The target is DNA damage-inducible protein I, a small protein of the bacterial SOS response. The site spans its C-terminal helix, the neighboring strands and a lysine-bearing loop, and the binder is a nanobody. Structures and the effects of all changes come from computation, not from experiment.

Target sequence: MKIELTIDRMKKLPDGALPALESELLKRLSKQFDDCQLTIKRASNDGLTVFGGDKKEVEHILQETWESADEWFY

Starting nanobody: QVQLQESGGGLVQAGGSLRLTCALSERIIFFYSMGWFRQPPGKEREFVASLISFGGRTHYTDSVKGRFTISRDNAENTLYLQMNSLKTEDTAVYYCAAENSNYAITLGSADYWGQGTQVTVSS

Numbering is sequential along each chain, not by an antibody scheme. Changed residues always belong to the binder, and their contact partners to the target. Initially, the binder's CDR1 and CDR2 surround target Trp66, while CDR3 lies along target Lys11 to Leu13.

The first step changes Phe31 to Thr and Phe54 to Tyr, and predicted affinity falls. Phe31 in CDR1 packs against target Ile7, Lys11, Asp46 and Trp66, and Phe54 in CDR2 against Ala17, Trp66, Ala69, Trp72 and Phe73. The variant has no reliable pose, and either the smaller threonine or the added hydroxyl could disturb this largely nonpolar packing.

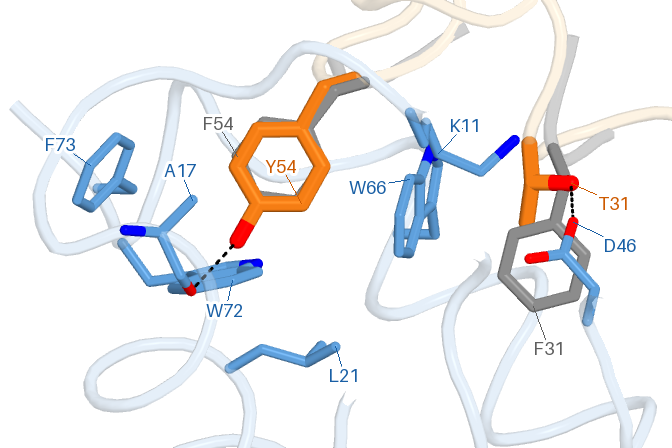
Phe31 to Thr and Phe54 to Tyr near target Lys11, Trp66 and Trp72, with old side chains gray, new ones orange and target residues blue. The close-ups each come from a single predicted structure, whose polar contacts are dashed; a bond that most other predictions lack is treated as absent in the text.

Changing Asn100 to Tyr in CDR3 is favored by the calculation. Asparagine hydrogen-bonds to target Asp8 and Lys11, whereas tyrosine packs against Asp8, Met10, Lys11 and Asp46 and hydrogen-bonds to Asp46. The ring probably helps by covering more surface while still offering a polar tip. This variant becomes the running best.

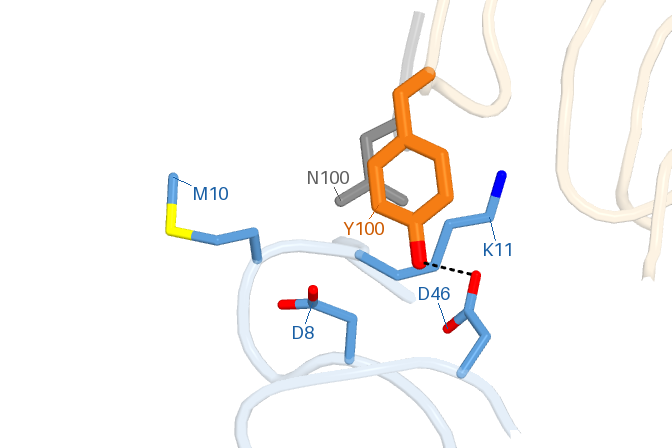
Asn100 to Tyr, with target Asp8, Met10, Lys11 and Asp46.

Arg27 to Glu, Ser53 to Phe and Arg57 to Phe together are predicted to impair binding greatly. The arginines form salt bridges with target Glu59 and Asp70, respectively, and Ser53 hydrogen-bonds to Lys11 and Trp66. None of the replacements can reproduce those bonds, and no dependable complex emerges.

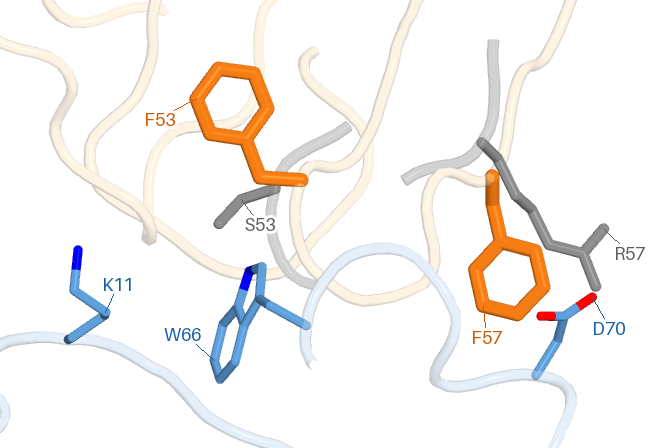
Ser53 to Phe and Arg57 to Phe, with target Lys11, Trp66 and Asp70.

With Phe54 to Met and Gly56 to Ala, predicted affinity falls sharply. Methionine keeps target Trp66 and Ala69 but loses Pro14, Ala17, Trp72 and Phe73, while position 56 only grazes Ema67's side of the helix either way. A flexible chain probably fills this hydrophobic patch less well than a ring, although the alanine may contribute.

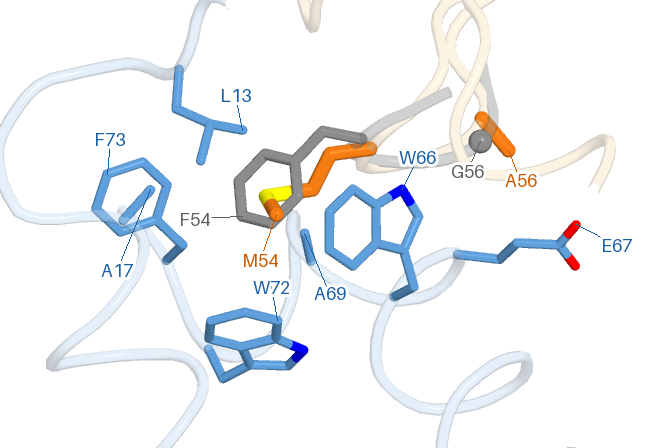
Phe54 to Met and Gly56 to Ala, with target Trp66, Glu67, Trp72 and Phe73.

The next step, Asn102 to Asp in CDR3, is disfavored by the calculation. Hydrogen bonds to target Lys11 and the Lys12 backbone give way to a salt bridge with Lys11. Here the charge pair apparently does not repay the lost bonds.

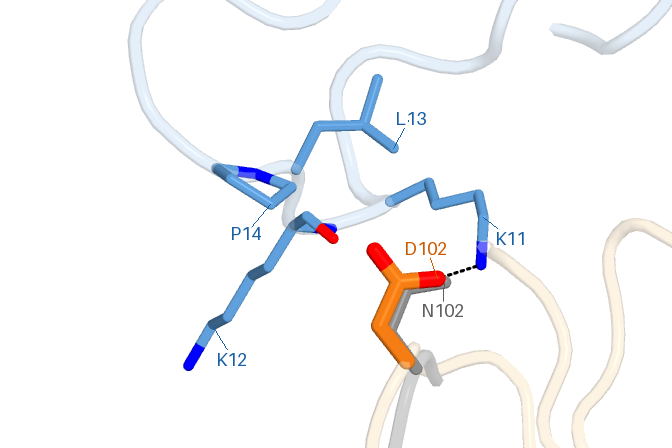
Asn102 to Asp, with target Lys11 and Lys12.

Combining Phe30 to Tyr, Phe31 to Lys and Ser53 to Ile is strongly disfavored. Phe30 in CDR1 rests on target Leu62, Gln63, Trp66 and Glu67. The variant cannot be placed with confidence, perhaps because it brings polar groups into the packing around Trp66 while removing the serine hydroxyl.

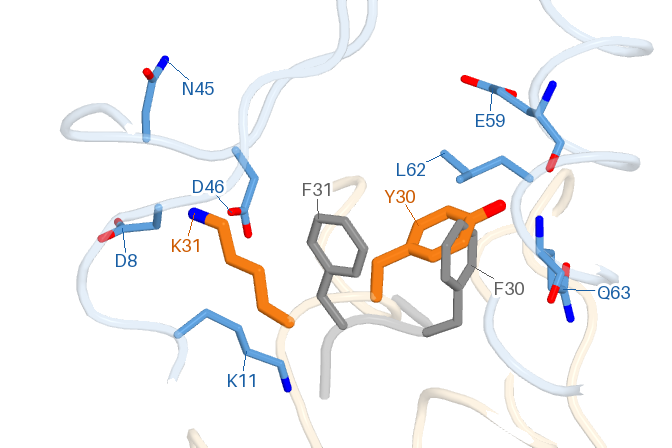
Phe30 to Tyr and Phe31 to Lys, laid onto the earlier design's pose, with target Lys11, Asp46, Leu62 and Gln63.

Phe31 to Ile with Ser53 to Met lowers predicted affinity markedly and leaves the pose uncertain. Both replacements are hydrophobic, but isoleucine lacks the flat ring that lies against target Ile7 and Trp66, and methionine cannot stand in for serine's hydrogen bonds.

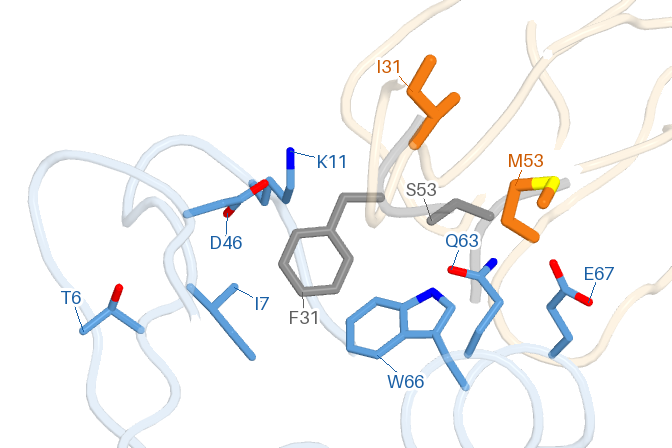
Phe31 to Ile and Ser53 to Met, with target Ile7, Lys11 and Trp66.

Phe30 to Asn plus Ser53 to Tyr is predicted to impair binding severely. With no credible pose, the cause can only be inferred: asparagine offers little nonpolar surface to target Leu62 and Trp66, and tyrosine may be too large for the serine's place.

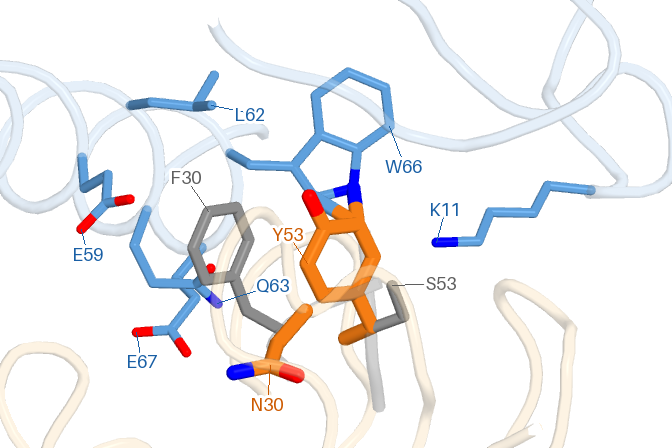
Phe30 to Asn and Ser53 to Tyr, with target Lys11, Leu62 and Trp66.

When Ile28 changes to Asn, Tyr100 to Arg and Ser101 to Gly, predicted affinity drops steeply. Ile28 in CDR1 packs on target Gly47, and the Ser101 backbone bonds to Lys11. No firm pose remains, possibly reflecting lost packing at positions 28 and 100 and a floppier CDR3.

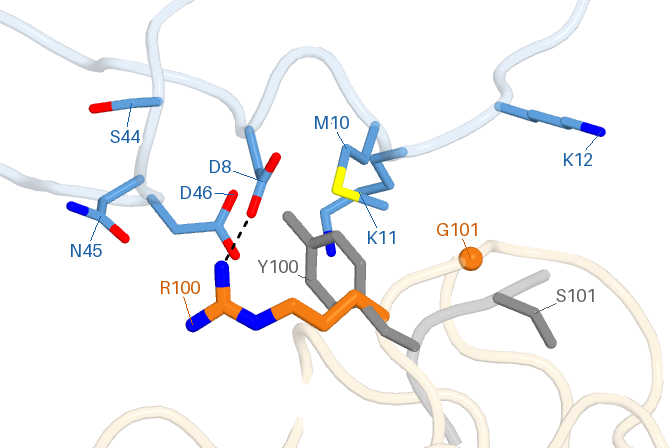
Tyr100 to Arg and Ser101 to Gly, with target Asp8, Lys11 and Asp46.

Gly56 to Gln in CDR2 is strongly disfavored by the calculation. Glutamine packs on target Glu67, which glycine only brushes, but binder Ile28 loses Gly47 and Phe31 loses Ile7. A side chain here may shift the binder enough to loosen CDR1.

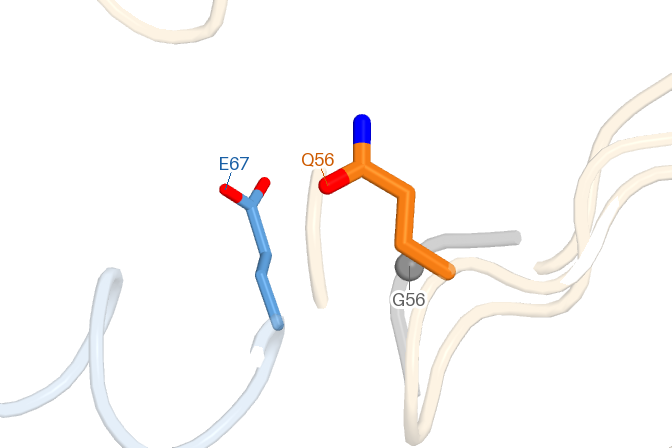
Gly56 to Gln, with target Glu67.

Tyr100 to Arg alone causes a large fall in predicted affinity. Arginine forms a salt bridge with target Asp8 and a backbone hydrogen bond to Lys11, but gives up the ring's packing and its bond to Asp46. Surface coverage seems to matter more here than complementary charge.

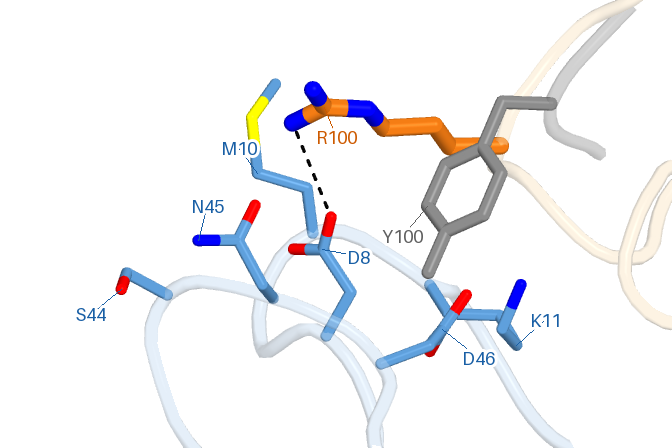
Tyr100 to Arg, with target Asp8, Met10, Lys11 and Asp46.

Phe31 to Leu, Ser53 to Lys and Gly56 to Glu are, as a set, heavily disfavored, and no reliable pose is found. Lysine would sit near target Lys11 and glutamate near Glu67, so repulsion between like charges may compound the loss of the ring.

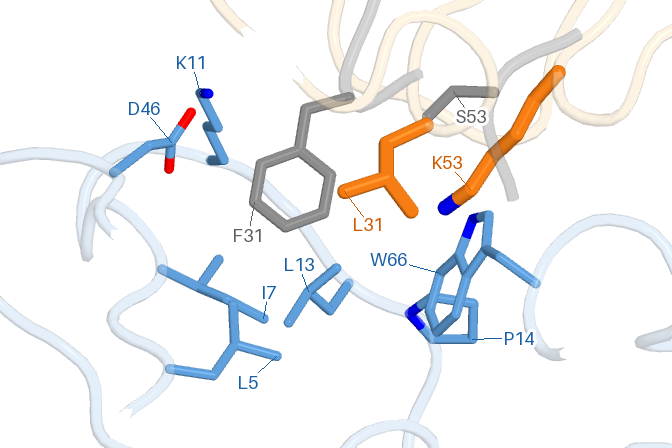
Phe31 to Leu and Ser53 to Lys, with target Ile7, Lys11 and Trp66.

Gly55 to Arg in CDR2 with Tyr103 to Asn in CDR3 is predicted to improve binding. Arg55 keeps the backbone bond to target Trp66, packs on Ala69 and Asp70, forms a salt bridge with Asp70 and bonds to the Phe73 backbone. Position 103 has no lasting contact before or after. The contacts point to arginine, but neither change is isolated. Both enter the running best.

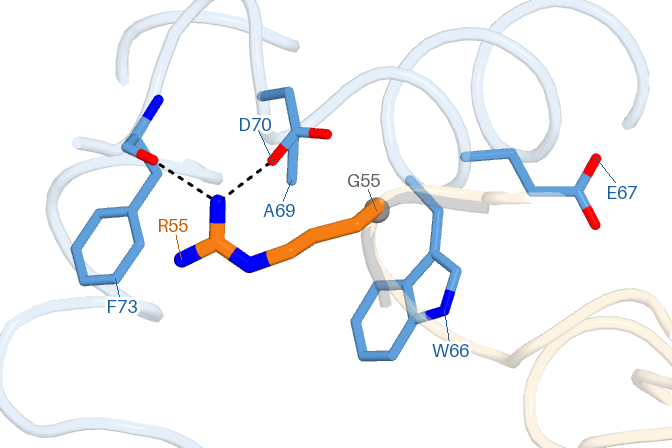
Gly55 to Arg, with target Trp66, Ala69, Asp70 and Phe73.

Predicted affinity falls sharply with Phe30 to Leu and Tyr100 to Phe. Phenylalanine lacks the hydroxyl that bonds to target Asp46, and leucine alters the packing on Leu62 and Trp66. The pose is unresolved, and either change could be responsible.

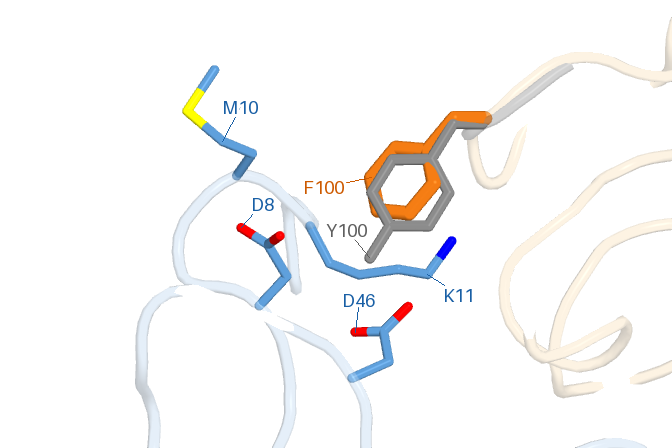
Tyr100 to Phe, laid onto the earlier design's pose, with target Asp8, Lys11 and Asp46.

Arg27 to Phe with Ser53 to Ala is strongly disfavored and yields no dependable pose. Arg27 now makes only a glancing contact with target Asp46, so the likelier cause is losing the serine's hydrogen bonds to Lys11 and Trp66. Crowding is an unlikely explanation for alanine.

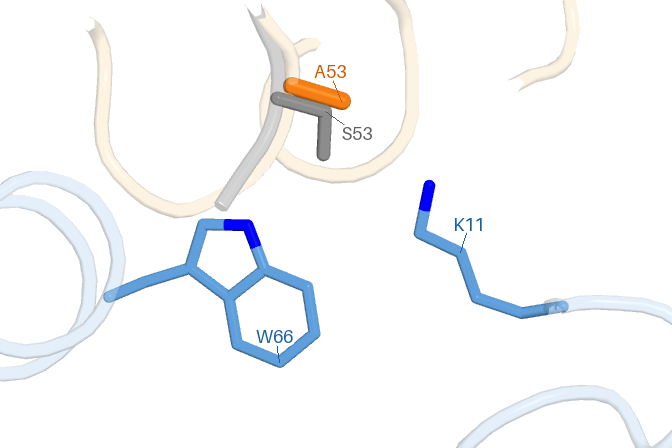
Ser53 to Ala, laid onto the earlier design's pose, with target Lys11 and Trp66.

Gly56 to Gln, now beside Arg55, is predicted to impair binding greatly. Glycine's backbone bond with target Glu67 is replaced by packing, and Arg55 loses both its backbone bond to Trp66 and its contact with Ala69. Glycine probably allows a loop shape that fits closely against the helix.

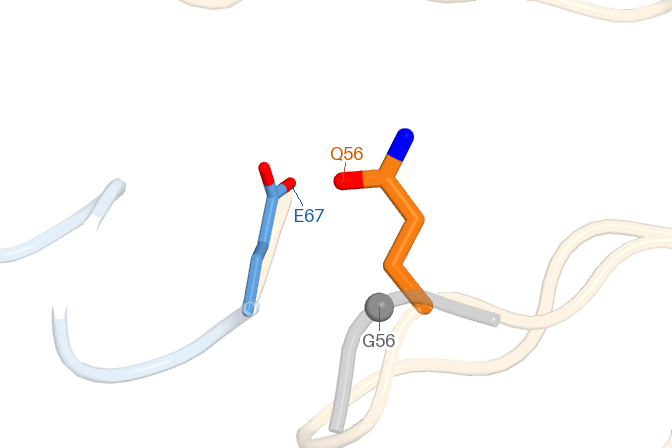
Gly56 to Gln, with target Glu67.

Changing Tyr100 back to Asn lowers predicted affinity steeply. Hydrogen bonds to target Asp8 and Lys11 return, but the packing on Asp8 and Met10 and the bond to Asp46 disappear. This supports the inference that the site prefers a broad ring with a polar tip.

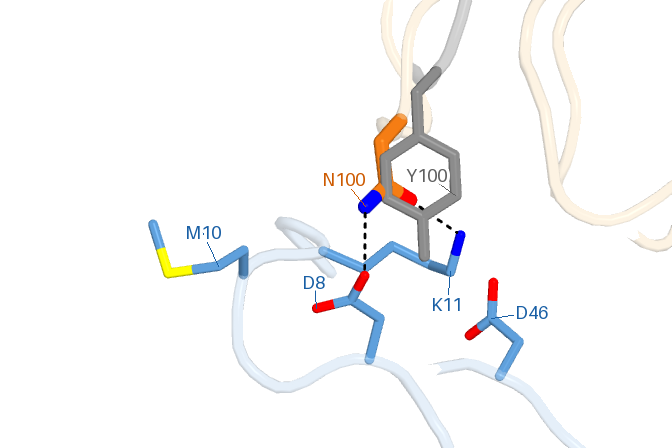
Tyr100 to Asn, with target Asp8, Met10, Lys11 and Asp46.

Ile28 to Asn, Arg55 to Gly and Tyr100 to Arg together are strongly disfavored, leaving no credible pose. They remove side chains that touch target Gly47, Asp70 and Asp46, and the arginine at position 100 carried a large predicted cost even alone.

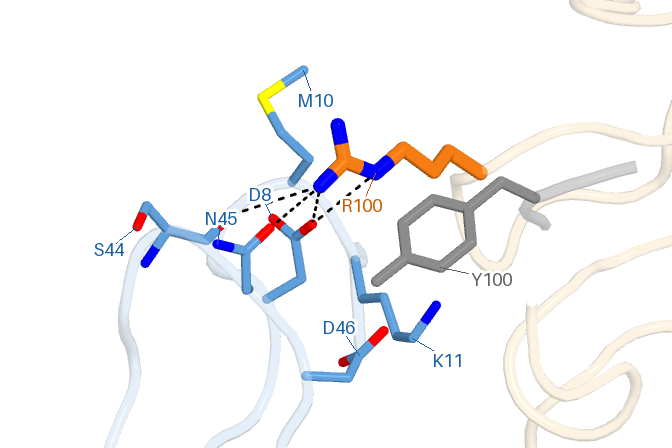
Tyr100 to Arg, with target Asp8, Met10, Lys11 and Asp46.

With Phe30 to Ile, Arg55 to Gly and Asn102 to Asp, predicted affinity rises. Ile30 keeps the packing on target Leu62, Gln63 and Trp66 but not Glu67. Gly55 retains only the backbone bond to Trp66, and Asp102 trades its hydrogen bonds for a salt bridge with Lys11. Elsewhere, binder Phe31 gains target Leu5, Ser53 adds a backbone bond to Trp66, and framework Asn74 bonds to the Glu59 backbone. The binder may settle more closely, but no single change can be credited, and Asp102 alone was disfavored earlier. All three are kept.

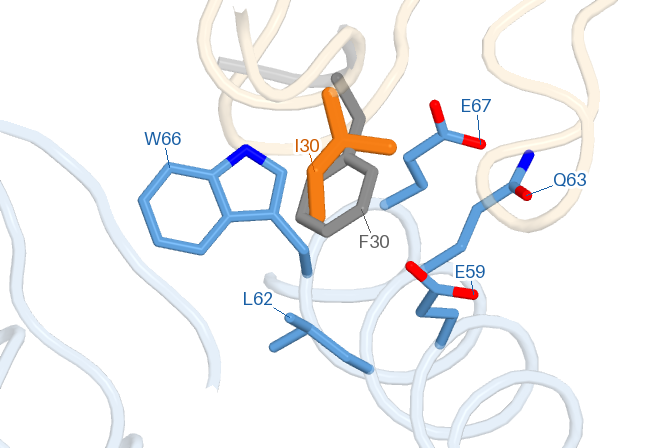
Phe30 to Ile, with target Leu62, Gln63, Trp66 and Glu67.

This variant is the best overall, with a confidently modeled interface and predicted binding far better than at the start. Its net changes are Phe30 to Ile, Asn100 to Tyr, Asn102 to Asp and Tyr103 to Asn.

Final nanobody: QVQLQESGGGLVQAGGSLRLTCALSERIIIFYSMGWFRQPPGKEREFVASLISFGGRTHYTDSVKGRFTISRDNAENTLYLQMNSLKTEDTAVYYCAAEYSDNAITLGSADYWGQGTQVTVSS

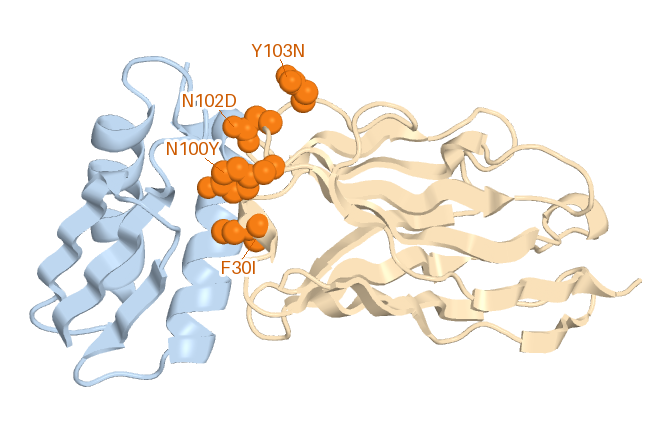
The final complex, with the target pale blue, the binder pale orange and side chains that differ from the start as orange spheres.

The predictions favor a binder that encloses target Trp66 with hydrophobic side chains: isoleucine or phenylalanine at position 30 and phenylalanine at 31 and 54. They also favor a small hydroxyl-bearing serine at 53, although these four positions were varied only in combinations. Position 56 is best left as glycine, while 55 accepts glycine or arginine. The clearest preference is for tyrosine at 100, lying across target Asp8 and Lys11 and bonding to Asp46.

Around this core, binder Arg57, Asp102 and framework Arg72 and Glu76 pair with target Asp70, Lys11, Glu67 and Lys56, respectively, though the value of Asp102 appears to depend on its context. The calculations argue against polar replacements in the hydrophobic core, losing the serine at 53, adding bulk at 56, and trading the tyrosine's packing for a salt bridge.